Client: The target is a eumalacostracan ADF-H domain-containing protein: MAMGIEISSLGVDFLKVDPTKQCVIIEDELSDIADVDELRESIPATQPRFVLLSWRINHSDGRVSYPMAFIYTTPRDCVPKLQMMYSGSYNHLIAECGLTKVFQIRELEELDEEWINSHLA

The starting design is a 64-residue minibinder: SEEEVERALQEVAKRVKEYEREIEQLGPGASEEEVVRRQRALRRAVIQALILAYPLVMMRRRNQ

Structure prediction before any mutation:
Amino acid sequence: MAMGIEISSLGVDFLKVDPTKQCVIIEDELSDIADVDELRESIPATQPRFVLLSWRINHSDGRVSYPMAFIYTTPRDCVPKLQMMYSGSYNHLIAECGLTKVFQIRELEELDEEWINSHLA
Amino acid sequence: SEEEVERALQEVAKRVKEYEREIEQLGPGASEEEVVRRQRALRRAVIQALILAYPLVMMRRRNQ
């Protein structure tokens, strides 16, 4: 349960792999998201997704940071064939793109403000 | 071709690093509009990299 979100510039791009065309596509973009619960509720429970999240962190010492995270979601209800398609390319994709701040989430309820602050701060 | 994709990917990767540096230089006084614009530009550059990389990864897996 997210409480007391003090972040105003949260932005999200949702990506998927088109299984017919075998390509990455932009599914949707969300801006001005008030809290992480809204983000979590937008992630499908039965399909994997790649999620790019931009976030603002106001640190207790007065510093401000603007992290970005690449999140691979594979909720427990994902169709196994789709999950294997994504996982078969996932590691090579992040390596080829040089991504270093990457996370995998298998339980959507893990995705809350505490999770973001602990991994992105 | 594979070489064309690799060159395009290298160019996009350079742009990603440039955007990351620009964002790191933003302070608490930066306008919300500027932050959102730069954050979006970074995400879209990373997306471009993913789009370019996916067929390359799939091609290499088939050729193994």
């Amino acid at each position: 349960m997210a409480m007391g979100i003090e972040i105003s510039s949260l932005g999200v791009d949702f990506l998927k792999v088109d299984p017919t065309k075998q390509c990455v596509i932009i599914e949707d973009e969300l801006s001005d998201i008030a809290d992480v619960d809204e983000l979590r509720e937008s992630i499908p429970a039965t399909q994997p997704r790649f999620v790019l999240l931009s976030w603002r962190i106001n640190h207790s010492d007065g510093r401000v940071s603007y992290p970005m995270a690449f999140i691979y979601t594979t909720p427990r209800d994902c169709v196994p064939k789709l999950q294997m398609m994504y996982s078969g390319s996932y590691n090579h994709l992040i390596a080829e793109c040089g991504l270093t701040k990457v996370f995998q989430i298998r339980e959507l309820e893990e995705l809350d403000e505490e999770w973001i602050n602990s991994h992105l701060a | 071709s594979e070489e064309e994709v690799e060159r395009a990917l290298q160019e996009v990767a350079k742009r990603v690093k440039e955007y990351e540096r620009e964002i790191e230089q933003l302070g608490p006084g930066a306008s919300e509009e500027e932050v959102v614009r730069r954050q979006r530009a970074l995400r879209r550059a990373v997306i471009q990299a993913l789009i370019l990389a996916y067929p390359l990864v799939m091609m290499r897996r088939r050729n193994q």

How does it sit?

Consultant: Its second helix lies across the target's strands and a neighboring helix. Binder R40, R43 and R44 meet an acidic patch formed by target D13 and E29, while binder V46, I47, L50 and Y54 cover largely hydrophobic surface. All structures and outcomes here are computed predictions, and real binding may differ.

Client: Does R44K make this binder stickier?

Consultant: No, it is predicted to be less sticky. Arginine forms salt bridges with target D13 and E29 and touches I26. Lysine keeps the charge but holds none of these contacts, so R44 stays.

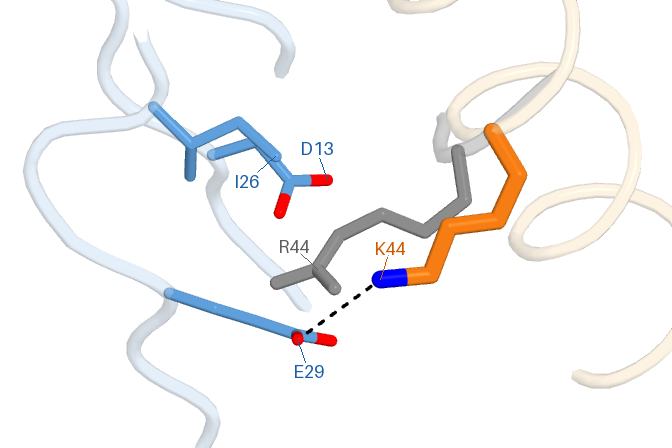
R44K beside target D13, I26 and E29, with the old side chain gray, the new one orange and target residues blue. The close-ups each come from a single predicted structure, whose polar contacts are dashed; the text goes by what most predictions agree on, which may be fewer bonds.

Client: Hypothetically, would I47A make binding worse or better?

Consultant: Better, by prediction. Alanine keeps target L15 and I26 but gives up D13 and L52. Binder R43 and R44 now pack against target D13, suggesting that the smaller side chain leaves them room. I47A enters the working design.

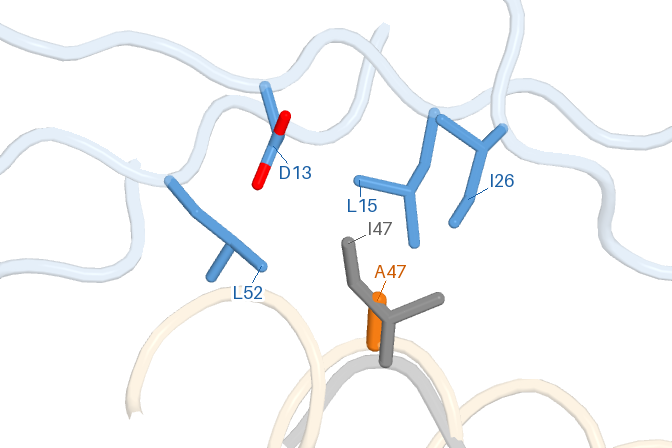
I47A with target D13, L15, I26 and L52.

Client: Estimate whether E32A, L50E and Y54D together improve, impair or maintain binding.

Consultant: They likely impair it greatly, the prediction says. Position 54 loses target V17, Q22, C23 and L93, while position 50 leaves F70 and C97, though it gains a hydrogen bond to S89. Binder A32 makes no lasting contact. Burying carboxylates on greasy surface is probably costly, but the edits are not separated.

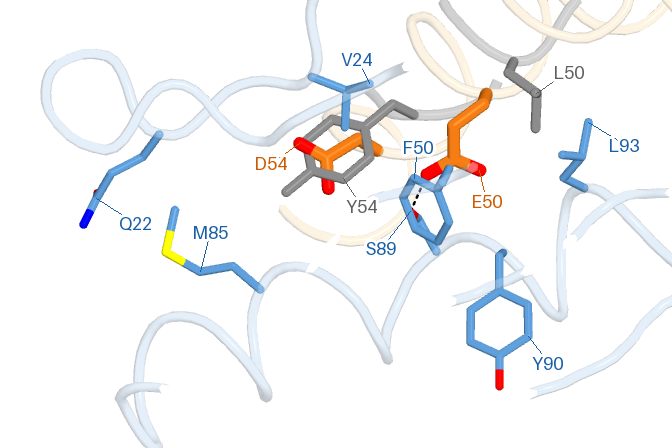
L50E and Y54D near target V24, F50, S89 and L93.

Client: Would the R44K variant bind better or worse than the working design, now that it carries A47?

Consultant: Neither; predicted binding is about the same. Lysine loses target I26 but this time keeps the salt bridges to D13 and E29, which may explain the difference. R44 remains.

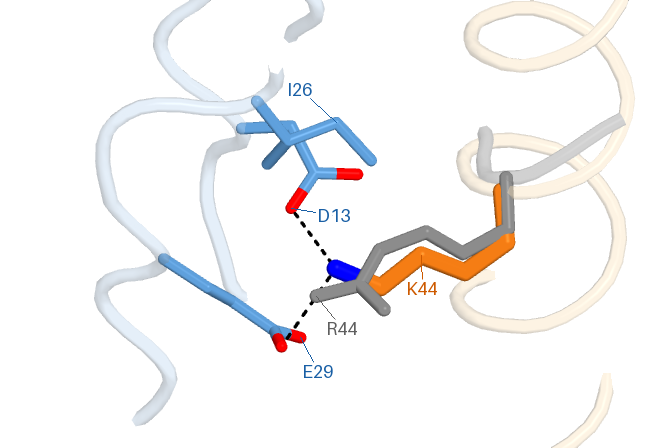
R44K with target D13, I26 and E29.

Client: Do E32L, R40K and L56Y make it stickier?

Consultant: No, it is modelled as far less sticky. K40 preserves the salt bridge to target E29, L32 only grazes the surface, and Y56 drops a faint contact with target E96. Elsewhere, packing against target D13 and L15 diminishes. These modest changes don't explain so large a loss.

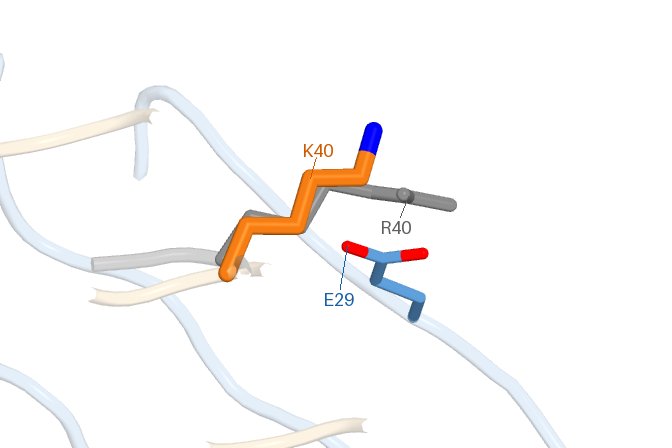
R40K beside target E29.

Client: Would I23V, V35I and A45S make binding worse or better?

Consultant: Worse, as computed. Positions 23 and 35 still rest against target Y66, and position 45 stays out of contact. However, the binder shifts and its V46 loses target M68. No single edit can be blamed.

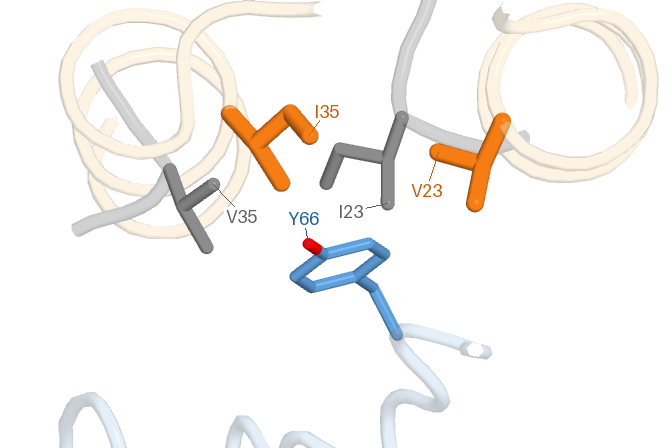
I23V and V35I around target Y66.

Client: Does V57I improve, impair or maintain binding?

Consultant: It is expected to maintain it. Isoleucine keeps target S89 and H92 but loses L93, which binder L50 picks up. The working design retains V57.

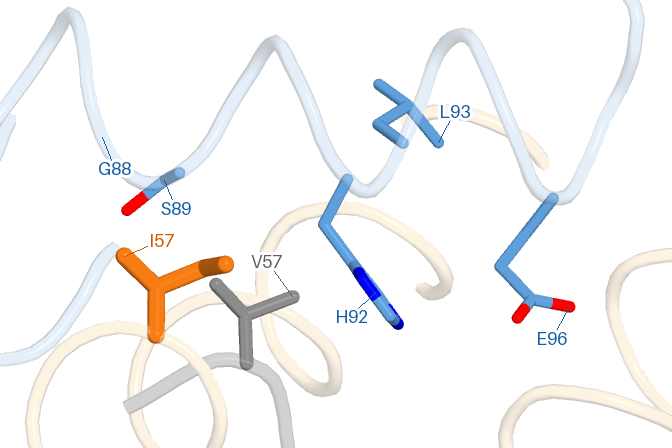
V57I near target S89, H92 and L93.

Client: Would a variant with L9S, E32I and V46L bind better or worse than the working design?

Consultant: Far worse, by prediction. Binder S9 still meets target E96, and I32 gains target R56. Position 46 trades target M68 for C97, and the binder sits differently. Leucine may fit poorly in valine's place, though the other edits could contribute.

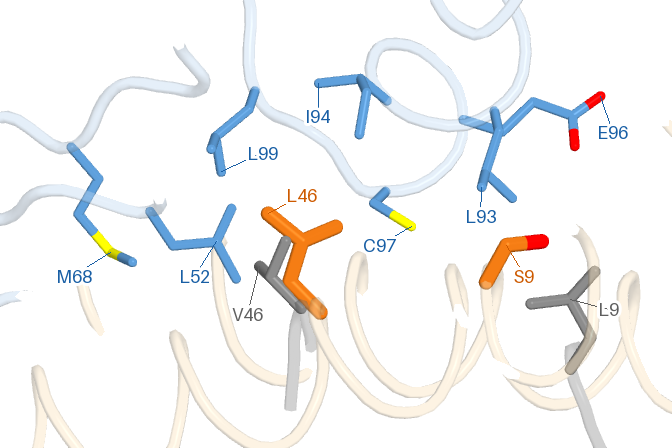
V46L and L9S with target L52, M68, E96 and C97.

Client: Is it stickier with L9I, R43N and R61G?

Consultant: No, it is predicted to be much less sticky. R43 lies across target G11, V12, L52 and M68 and pairs with D13 and E29. Short, neutral asparagine offers only hydrogen bonds to target D13 and S54. Position 61 also loses target G88, and position 9 loosens from E96. Losing R43 is plausibly the main cost.

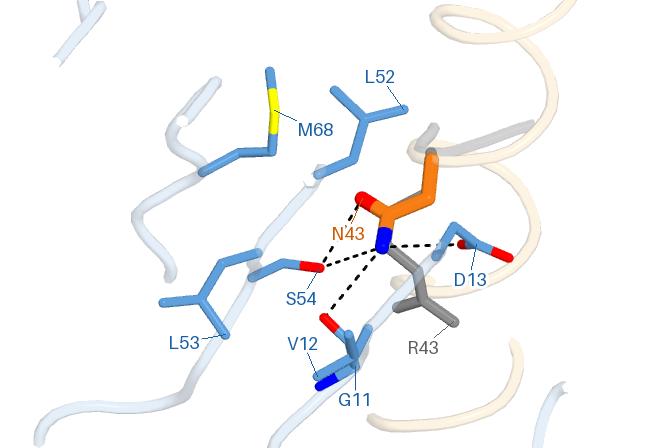
R43N among target D13, L52, S54 and M68.

Client: Hypothetically, would R61Y make binding worse or better?

Consultant: Neither, as modelled. Arginine's hydrogen bond to the backbone of target G88 gives way to tyrosine packing against H92, apparently an even trade. R61 stays.

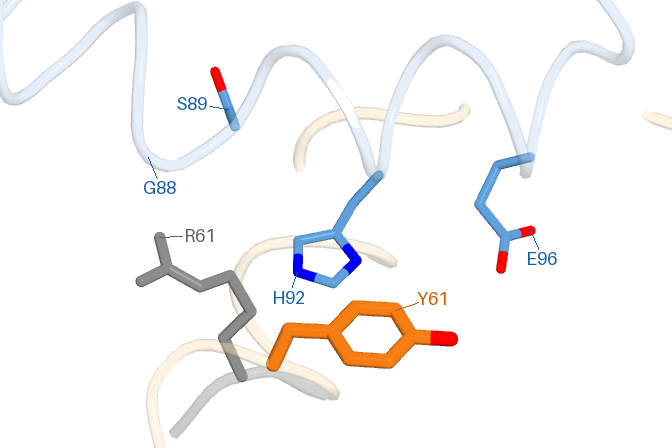
R61Y near target G88 and H92.

Client: Estimate whether I23R improves, impairs or maintains binding.

Consultant: It is expected to impair it. Isoleucine rests on the ring of target Y66, whereas arginine merely brushes S65. The binder moves, and its Q39 loses a hydrogen bond to the backbone of target W55. The hydrophobic contact may help seat this end.

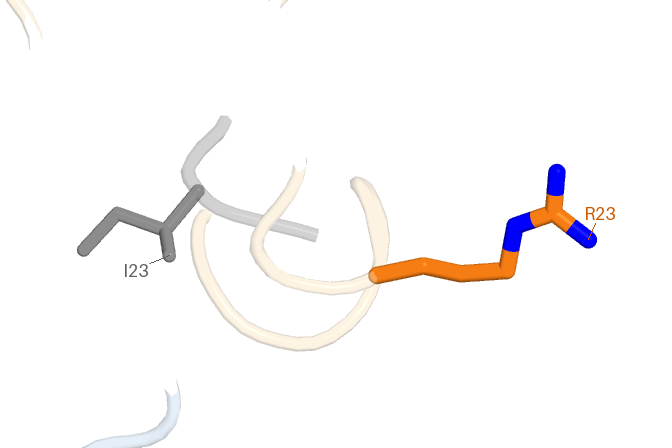
I23R, with the old binder laid onto the new pose.

Client: Would the V57L variant bind better or worse than the working design?

Consultant: About the same, by prediction. Leucine keeps target S89 but loses H92 and L93. New contacts from the first helix to target H92, E96 and C97 may compensate. The edit is not kept.

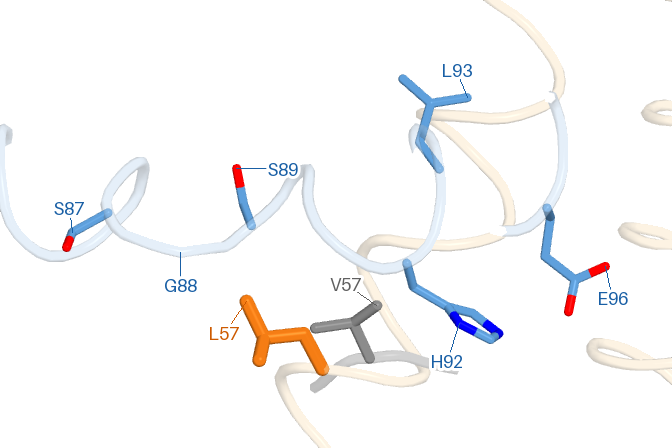
V57L beside target S89, H92 and L93.

Client: Do L9R, P28I and A53L make it stickier?

Consultant: No, it is computed to be far less sticky. R9 adds a salt bridge to target E96, and L53 adds target L93 and C97. But I28 is out of contact, and binder L26, L42 and A47 lose target Y66, M68 and L15, respectively. Bulk at 53 might disturb packing farther along, though no variant isolates it.

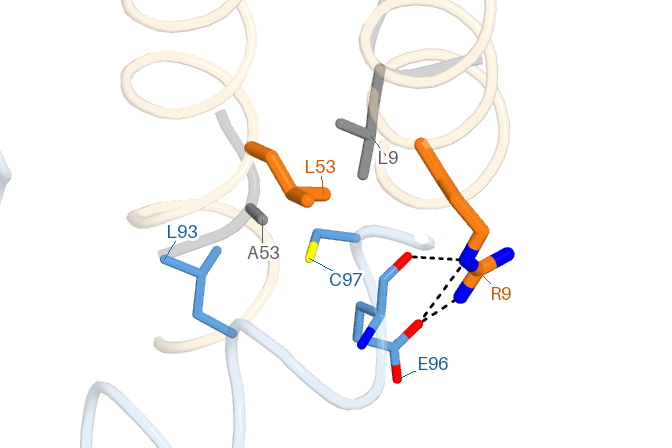
A53L and L9R with target L93, E96 and C97.

Client: Would A13L, E32R and M58Q make binding worse or better?

Consultant: Better, by prediction. L13 reaches target C97, which alanine does not. Position 32, previously just skimming target S9, reverses charge and forms a salt bridge with target D32, which binder V36 now touches too. Position 58 stays marginal. Both the charge pairing and the packing could help, and all three edits join the working design.

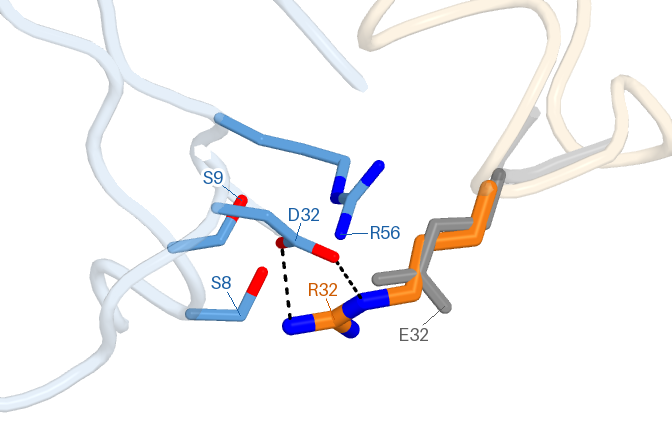
E32R near target S8, S9, D32 and R56.

Client: Does V36L improve, impair or maintain binding?

Consultant: It likely maintains it, as modelled. Either side chain leans on target D32. Binder R32 gains a hydrogen bond to the backbone of target S8 without evident benefit, so V36 stays.

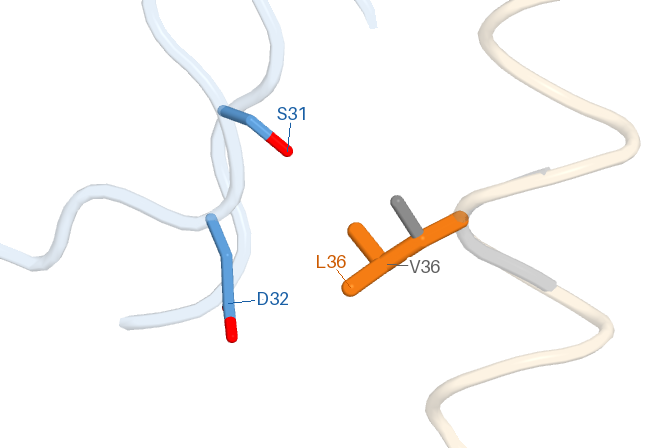
V36L beside target S31 and D32.

Client: Would a variant with G27P, R44K and V57I bind better or worse than the working design?

Consultant: Neither; expected binding is about the same. Proline drops a faint contact with target Y66. Lysine loses target I26 but keeps the bridges to D13 and E29, and isoleucine loses target S89 but holds H92 and L93. None is carried forward.

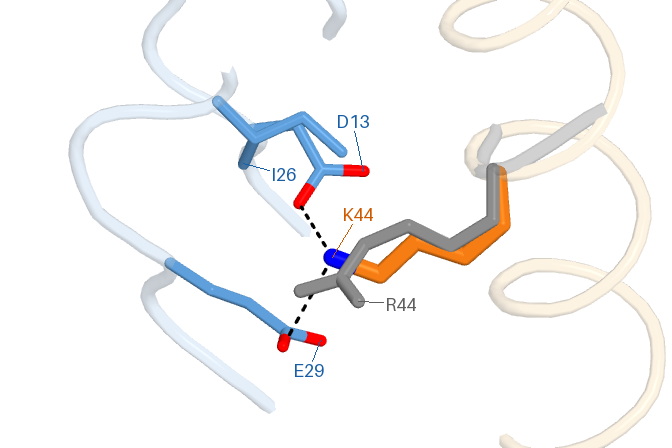
R44K alongside target D13, I26 and E29.

Client: Which design is best overall?

Consultant: The one carrying A13L, E32R, I47A and M58Q. It has a confidently modelled interface and is predicted to bind better than the start: SEEEVERALQEVLKRVKEYEREIEQLGPGASREEVVRRQRALRRAVAQALILAYPLVQMRRRNQ

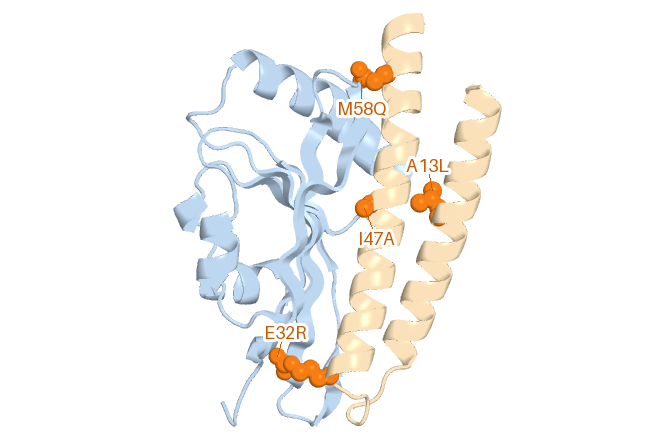
The final complex, with the target pale blue, the binder pale orange and side chains that differ from the start as orange spheres.

Client: What does this target want from a binder?

Consultant: The predictions favor positive charges at binder positions 40, 43 and 44, facing target D13 and E29, and probably at 32, facing target D32. Arginine is the safer choice at 44, and alanine beats isoleucine nearby at 47. They also favor hydrophobic packing: binder I23 against target Y66, V46 against L52 and M68, L50 against F70, an aromatic Y54 between V24 and L93, and perhaps L13 against C97. Positions 36, 57 and 61 tolerate the edits tried.

They argue against arginine at 23. Less certainly, because the evidence comes from combined edits, they also discourage acids at 50 and 54, a short neutral side chain at 43, and extra bulk at 46 or 53.